Designing a minibinder against serine acetyltransferase

The target is a bacterial serine acetyltransferase.

Target sequence: MMRYIKHIFRRILISQLYRKYVVGNQLVEKDIERTITMKNCTVGSDLLKDQFKHVMLYYPEFAFIFFWRADLPHYRWRYLFTRDFQTKIFMSTKIGGGLICHHPFATVINAKSIGENFQFRNSLTIGNKRNDNSLLPTIGSHVTVGANVVIIGNINIGDHVTIGAGSVVVKDVPSYSVVAGNPAKVIRNLDHE

Starting binder sequence: SDSDEELRRLEKQLRKLAAELEEFENEMEDDDDNDDDDDDVDKRLAKLMEQYVKLEKEMRRAQ

All structures and binding outcomes here are computed by a model, not measured in the lab.

The first trial, Leu14Met, is predicted to be neutral. In the binder's first helix, leucine and methionine both rest against the target's Met1, Met2 and Ile5, so one flexible nonpolar side chain seems to stand in for another. The starting design remains the best design so far.

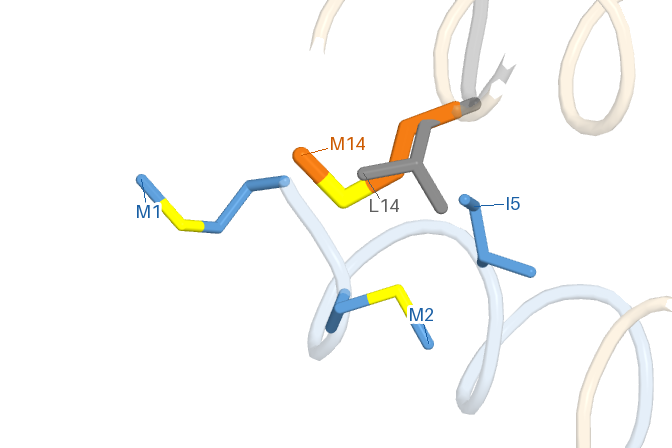
Leu14Met, with the old side chain in gray, the new one in orange, and the target's Met1, Met2 and Ile5 in blue. In every panel, a dashed line is a polar contact in that particular model; the text counts only contacts that most of the models share.

Asp35Tyr + Ala46Val leaves predicted binding about the same. The tyrosine, in the binder's loop, lies against target Arg19, which the aspartate only grazes, while the valine in the second helix just reaches target Arg76. These contacts apparently add little, and neither replacement is kept.

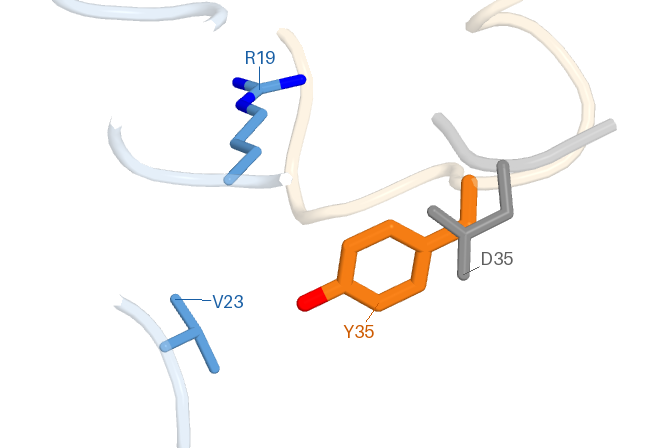
Asp35Tyr beside the target's Arg19 and Val23.

Leu14Ala + Met49Gln is also predicted to be neutral and is set aside. Alanine gives up most of the leucine's packing, but binder Leu55 and Met59 now meet target Met2, perhaps compensating. In the second helix, glutamine is about as long as methionine and touches the same target rings, Phe9 and Trp77.

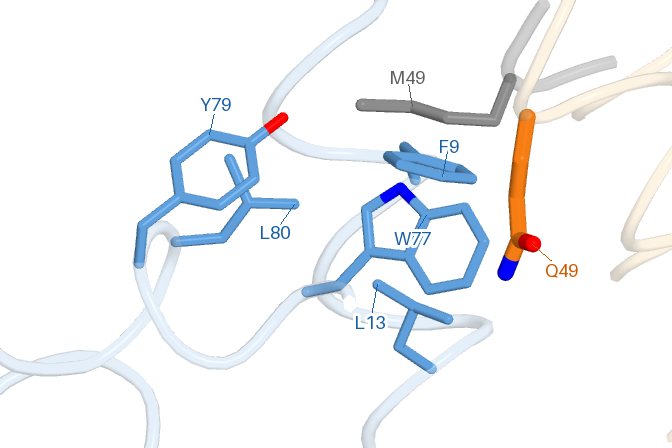
Met49Gln with the target's Phe9, Leu13, Trp77, Tyr79 and Leu80.

Tyr52Arg is predicted to impair binding. This second-helix tyrosine covers the target's Met2, Ile5 and Lys6, whereas arginine contacts Ile5 and Phe9. Trading an aromatic ring for a positive charge probably suits this mostly nonpolar patch poorly, and the tyrosine stays.

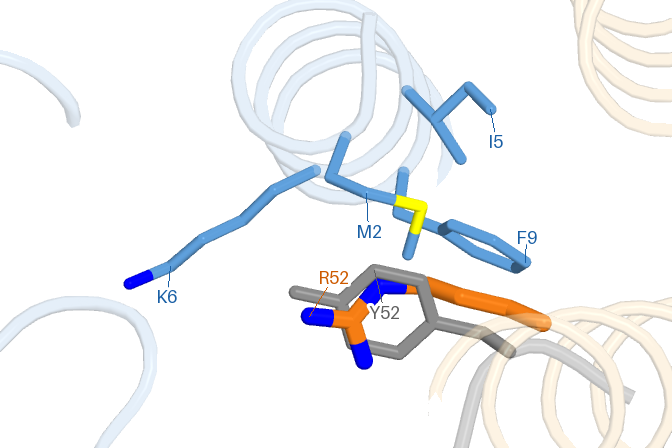
Tyr52Arg among the target's Met2, Ile5, Lys6 and Phe9.

Ala46Gly makes no real difference to predicted binding and is not kept. Neither residue holds a lasting contact with the target, so removing the methyl group seems to cost the interface little.

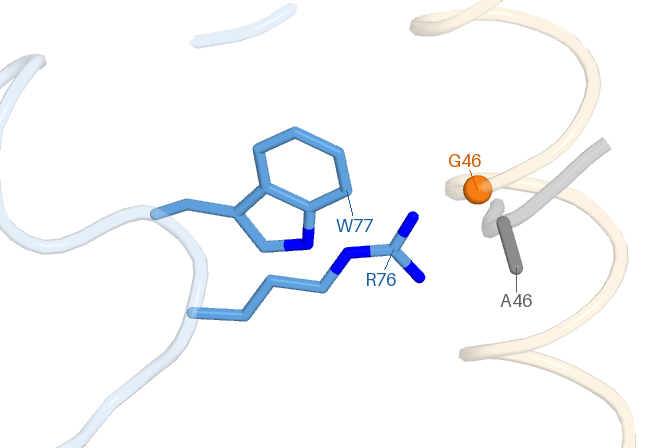
Ala46Gly near the target's Arg76 and Trp77.

With Leu17Gly + Glu25Gly, the design is less likely to bind, by the model. These first-helix replacements remove the leucine's contact with target Ile5, the glutamate's packing against target Arg11 and Ile12, and its salt bridge to that arginine. The binder shifts, its Glu11 and Arg15 meeting the target as its Leu14 and Ala18 lose contacts. Glycine may also loosen the helix, and the pair is discarded.

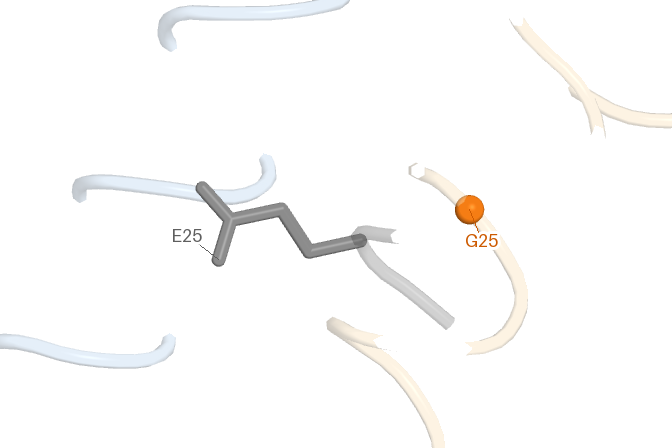
Glu25Gly, with the old binder laid onto the new pose and no target residue near enough to draw.

Leu17Ala + Glu25Lys is predicted to be strongly deleterious and is dropped. The model cannot place this binder reliably, so there are no new contacts to read. Repulsion is a plausible cause, since lysine puts a positive charge where glutamate pairs with target Arg11, but shortening binder Leu17 may contribute too.

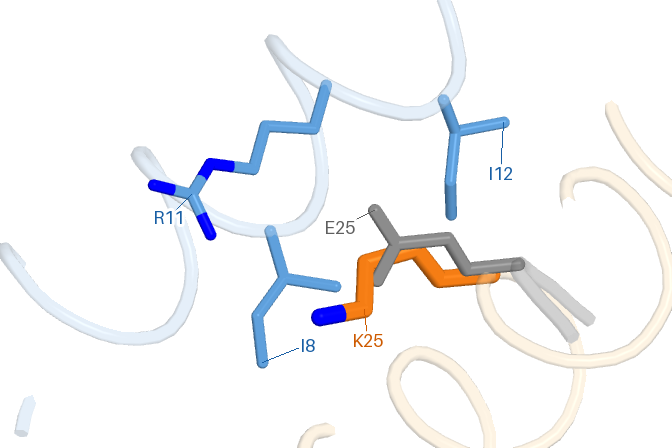
Glu25Lys with the target's Ile8, Arg11 and Ile12.

Leu45Arg is predicted to impair binding. The leucine, in the second helix, nestles against the target's Phe9 and Ile12. Arginine exchanges Phe9 for target Gln16 and brings its charge close to target Arg19. Binder Asp38 also loses its salt bridge to Arg19, and binder Asp42 its hydrogen bond to Gln16. Lost packing and repulsion probably both matter, and the leucine stays.

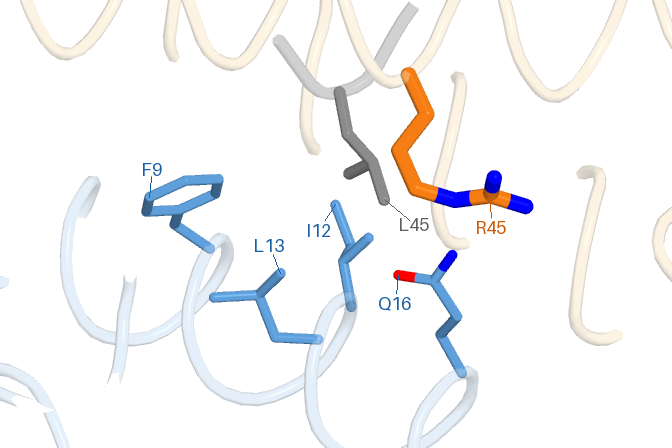
Leu45Arg facing the target's Phe9, Ile12, Leu13 and Gln16.

Ala18Trp + Glu22Ser makes binding less likely, by the model. In the first helix, tryptophan keeps the alanine's contacts with target Tyr4 and Ile5 and adds Met1. Serine, however, loses the glutamate's hydrogen bond and packing with Tyr4 and only brushes target Ile8. The salt bridge from binder Asp38 to target Arg19 also disappears. Either the added bulk or the lost polar contacts could be responsible, and the pair is dropped.

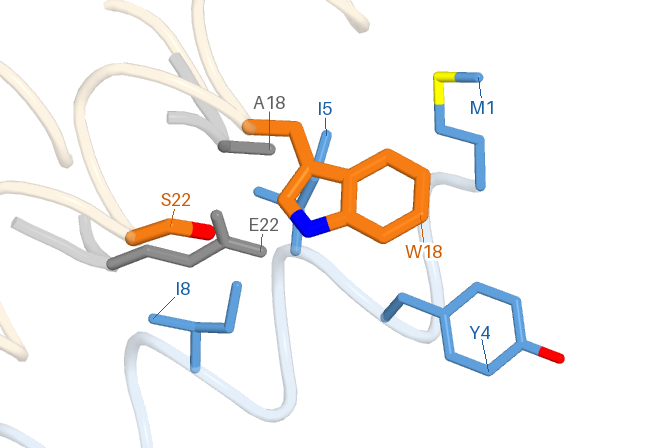
Ala18Trp + Glu22Ser with the target's Met1, Tyr4, Ile5 and Ile8.

Met49Trp is predicted to improve binding. Tryptophan retains the methionine's contacts with target Phe9 and Trp77 and extends to Tyr79 and Leu80, while binder Leu45 picks up target Leu13. The broad ring probably fills this aromatic, nonpolar patch more fully than the slender methionine or glutamine can. This becomes the best design so far.

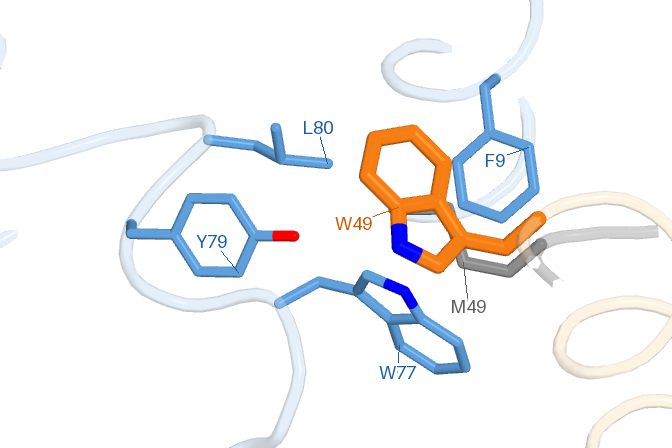
Met49Trp among the target's Phe9, Trp77, Tyr79 and Leu80.

On that background, Leu14Ala + Ala18Ile is predicted to be neutral. Ala14 keeps only target Met1, and binder Leu55 again meets target Met2. Ile18 touches target Tyr4 and Ile5 just as alanine does, while binder Glu22 stops packing against Tyr4. The first helix seems to tolerate this redistribution of bulk, which is not carried forward.

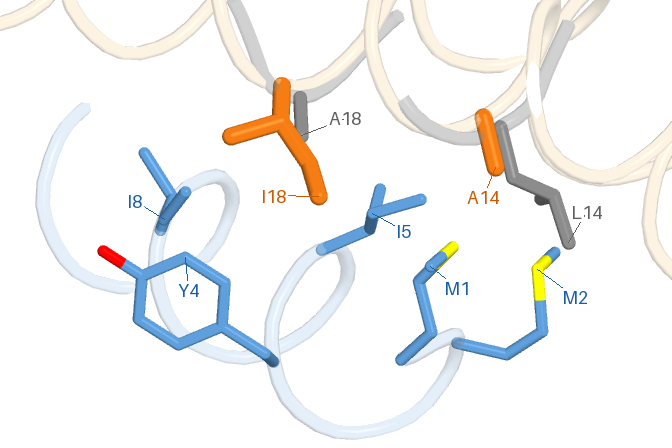
Leu14Ala + Ala18Ile beside the target's Met1, Met2, Tyr4, Ile5 and Ile8.

Ala18Val + Glu22Lys leaves the design about as likely to bind, by the model, and is not kept. Valine still meets target Tyr4 and Ile5, and lysine hydrogen bonds to Tyr4 while leaning on target Ile8. Set beside the serine trial, this suggests that reaching Tyr4 matters more than charge at binder position 22, though position 18 differs too.

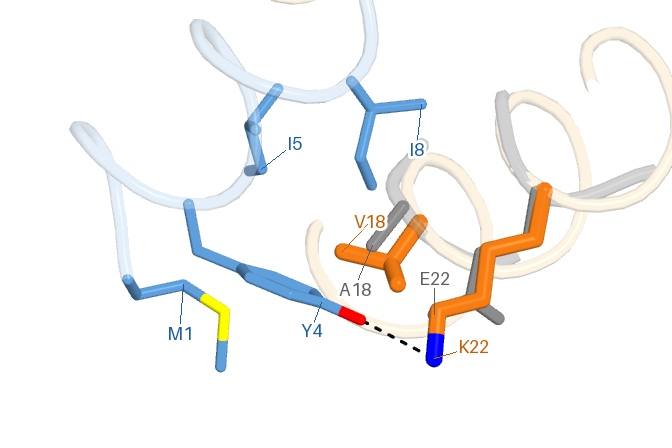
Ala18Val + Glu22Lys with the target's Met1, Tyr4, Ile5 and Ile8.

Ala46Ile + Tyr52Phe is predicted to be beneficial. Isoleucine settles against the target's loop residues Arg76 and Trp77, which alanine only skims in the Trp49 design. Phenylalanine keeps target Met2 and Ile5 and trades Lys6 for Phe9. Elsewhere, binder Met59 gains target Met2, while binder Leu17 and Leu21 lose target Ile5 and Ile12, respectively. Fuller nonpolar packing along the second helix is a likely explanation, though neither replacement can be credited alone. Both join Trp49 in the best design so far.

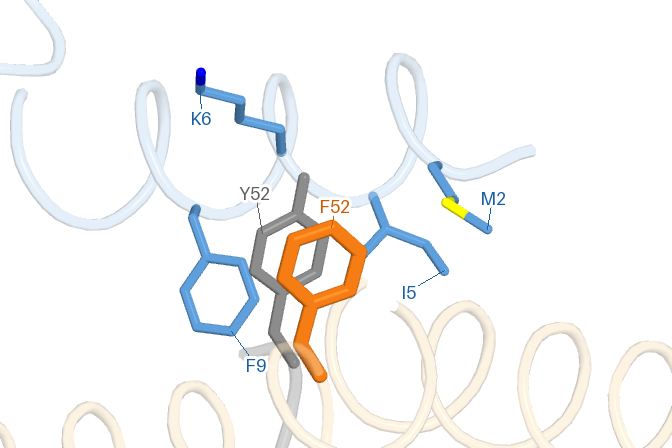
Tyr52Phe among the target's Met2, Ile5, Lys6 and Phe9.

Asp42Ser + Met59Trp, both in the second helix, is predicted to be neutral. Serine preserves the aspartate's hydrogen bond to target Gln16, and tryptophan, like methionine, contacts target Met2. Binder Leu45 gains target Trp77, but the large new ring finds no additional partner, which may be why it adds little. Neither replacement is kept.

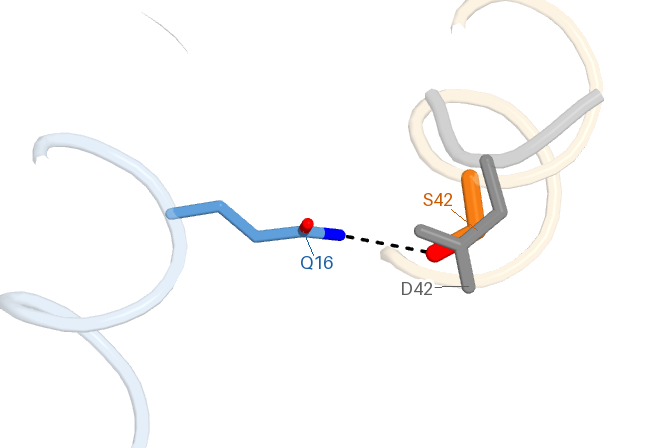
Asp42Ser beside the target's Gln16.

With Leu14Phe + Asp33Val, predicted binding is essentially unchanged. Phenylalanine covers the target's Met1, Met2 and Ile5 as leucine does, and binder loop position 33 has no stable partner before or after. A ring at position 14 seems to offer nothing extra, and the pair is set aside.

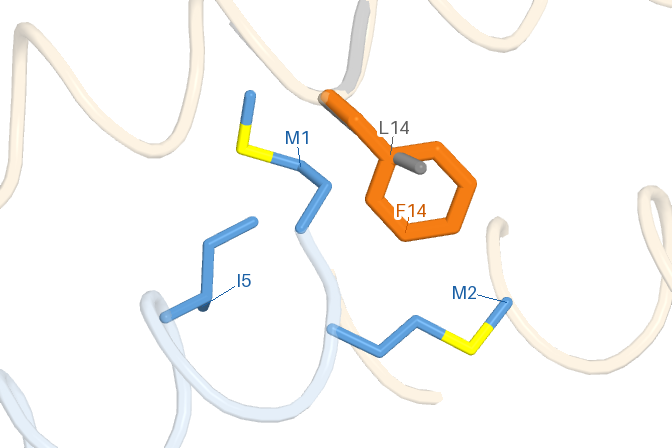
Leu14Phe with the target's Met1, Met2 and Ile5.

Asp33Val + Asp42Ser is predicted to be neutral as well and is not adopted. This time the valine rests on target Arg19, while the serine keeps the hydrogen bond to target Gln16 and binder Asp38 forms another. The charges on the replaced aspartates appear dispensable.

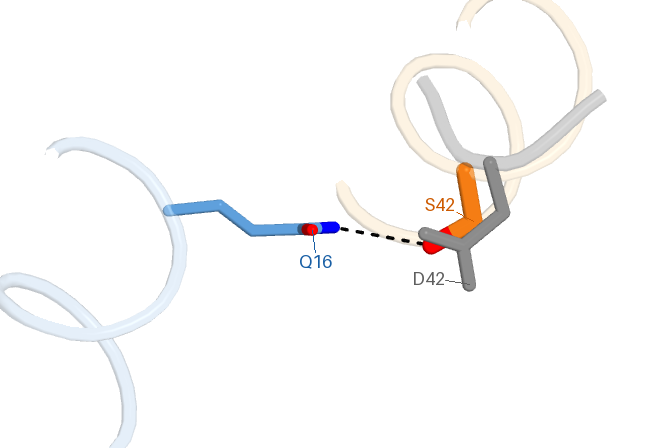
Asp42Ser shown with the target's Gln16.

Phe24Ile neither improves nor impairs predicted binding. Both side chains meet target Ile12 from the first helix, suggesting that this contact needs no ring. Binder Leu17 regains target Ile5 and binder Leu21 and Met28 regain Ile12, but binder Phe52 loses target Phe9. The replacement is not kept.

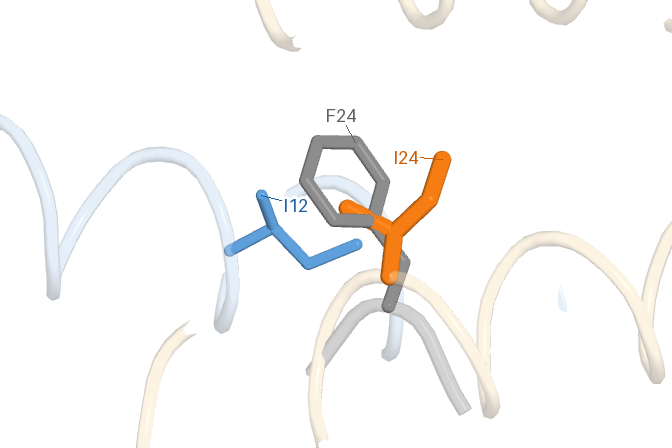
Phe24Ile next to the target's Ile12.

The best design overall carries Ala46Ile + Met49Trp + Tyr52Phe. By the model, it is far more likely to bind than the starting design, and its interface is predicted with confidence.

Final binder sequence: SDSDEELRRLEKQLRKLAAELEEFENEMEDDDDNDDDDDDVDKRLIKLWEQFVKLEKEMRRAQ

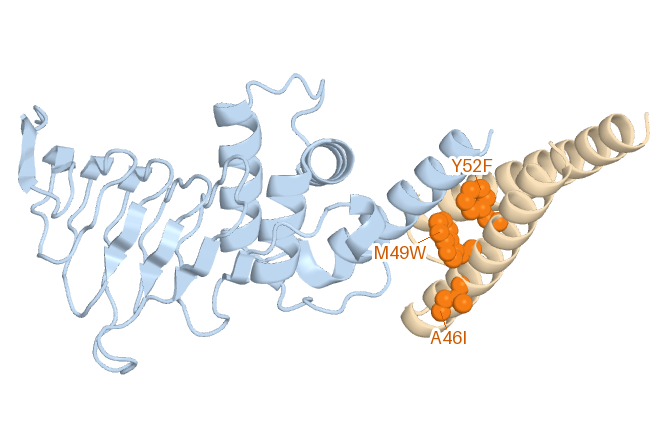
The whole final complex, with the target in pale blue, the binder in pale orange, and the Ala46Ile, Met49Trp and Tyr52Phe side chains as orange spheres.

Against this target, the predictions favor a broad nonpolar face on the binder's second helix. The clearest case is tryptophan at position 49, spanning the target's Phe9, Trp77, Tyr79 and Leu80. Isoleucine at 46 and phenylalanine at 52 are favored as a pair, the former against target Arg76 and Trp77, the latter against target Met2, Ile5 and Phe9. Leucine at 45 continues that face over target Phe9, Ile12 and Leu13.

Around this core, the favored design has binder Glu25 opposite target Arg11, binder Asp38 by target Arg19 and Lys20, and hydrogen-bonding side chains at 22 and 42 for target Tyr4 and Gln16. Binder positions 14, 24 and 59 accept the other nonpolar residues tried, and position 18 takes alanine, valine or isoleucine. The predictions disfavor arginine at 45 or 52. From paired replacements only, they also argue against shrinking binder Leu17 while removing or reversing the charge at 25, and against combining tryptophan at 18 with a short serine at 22.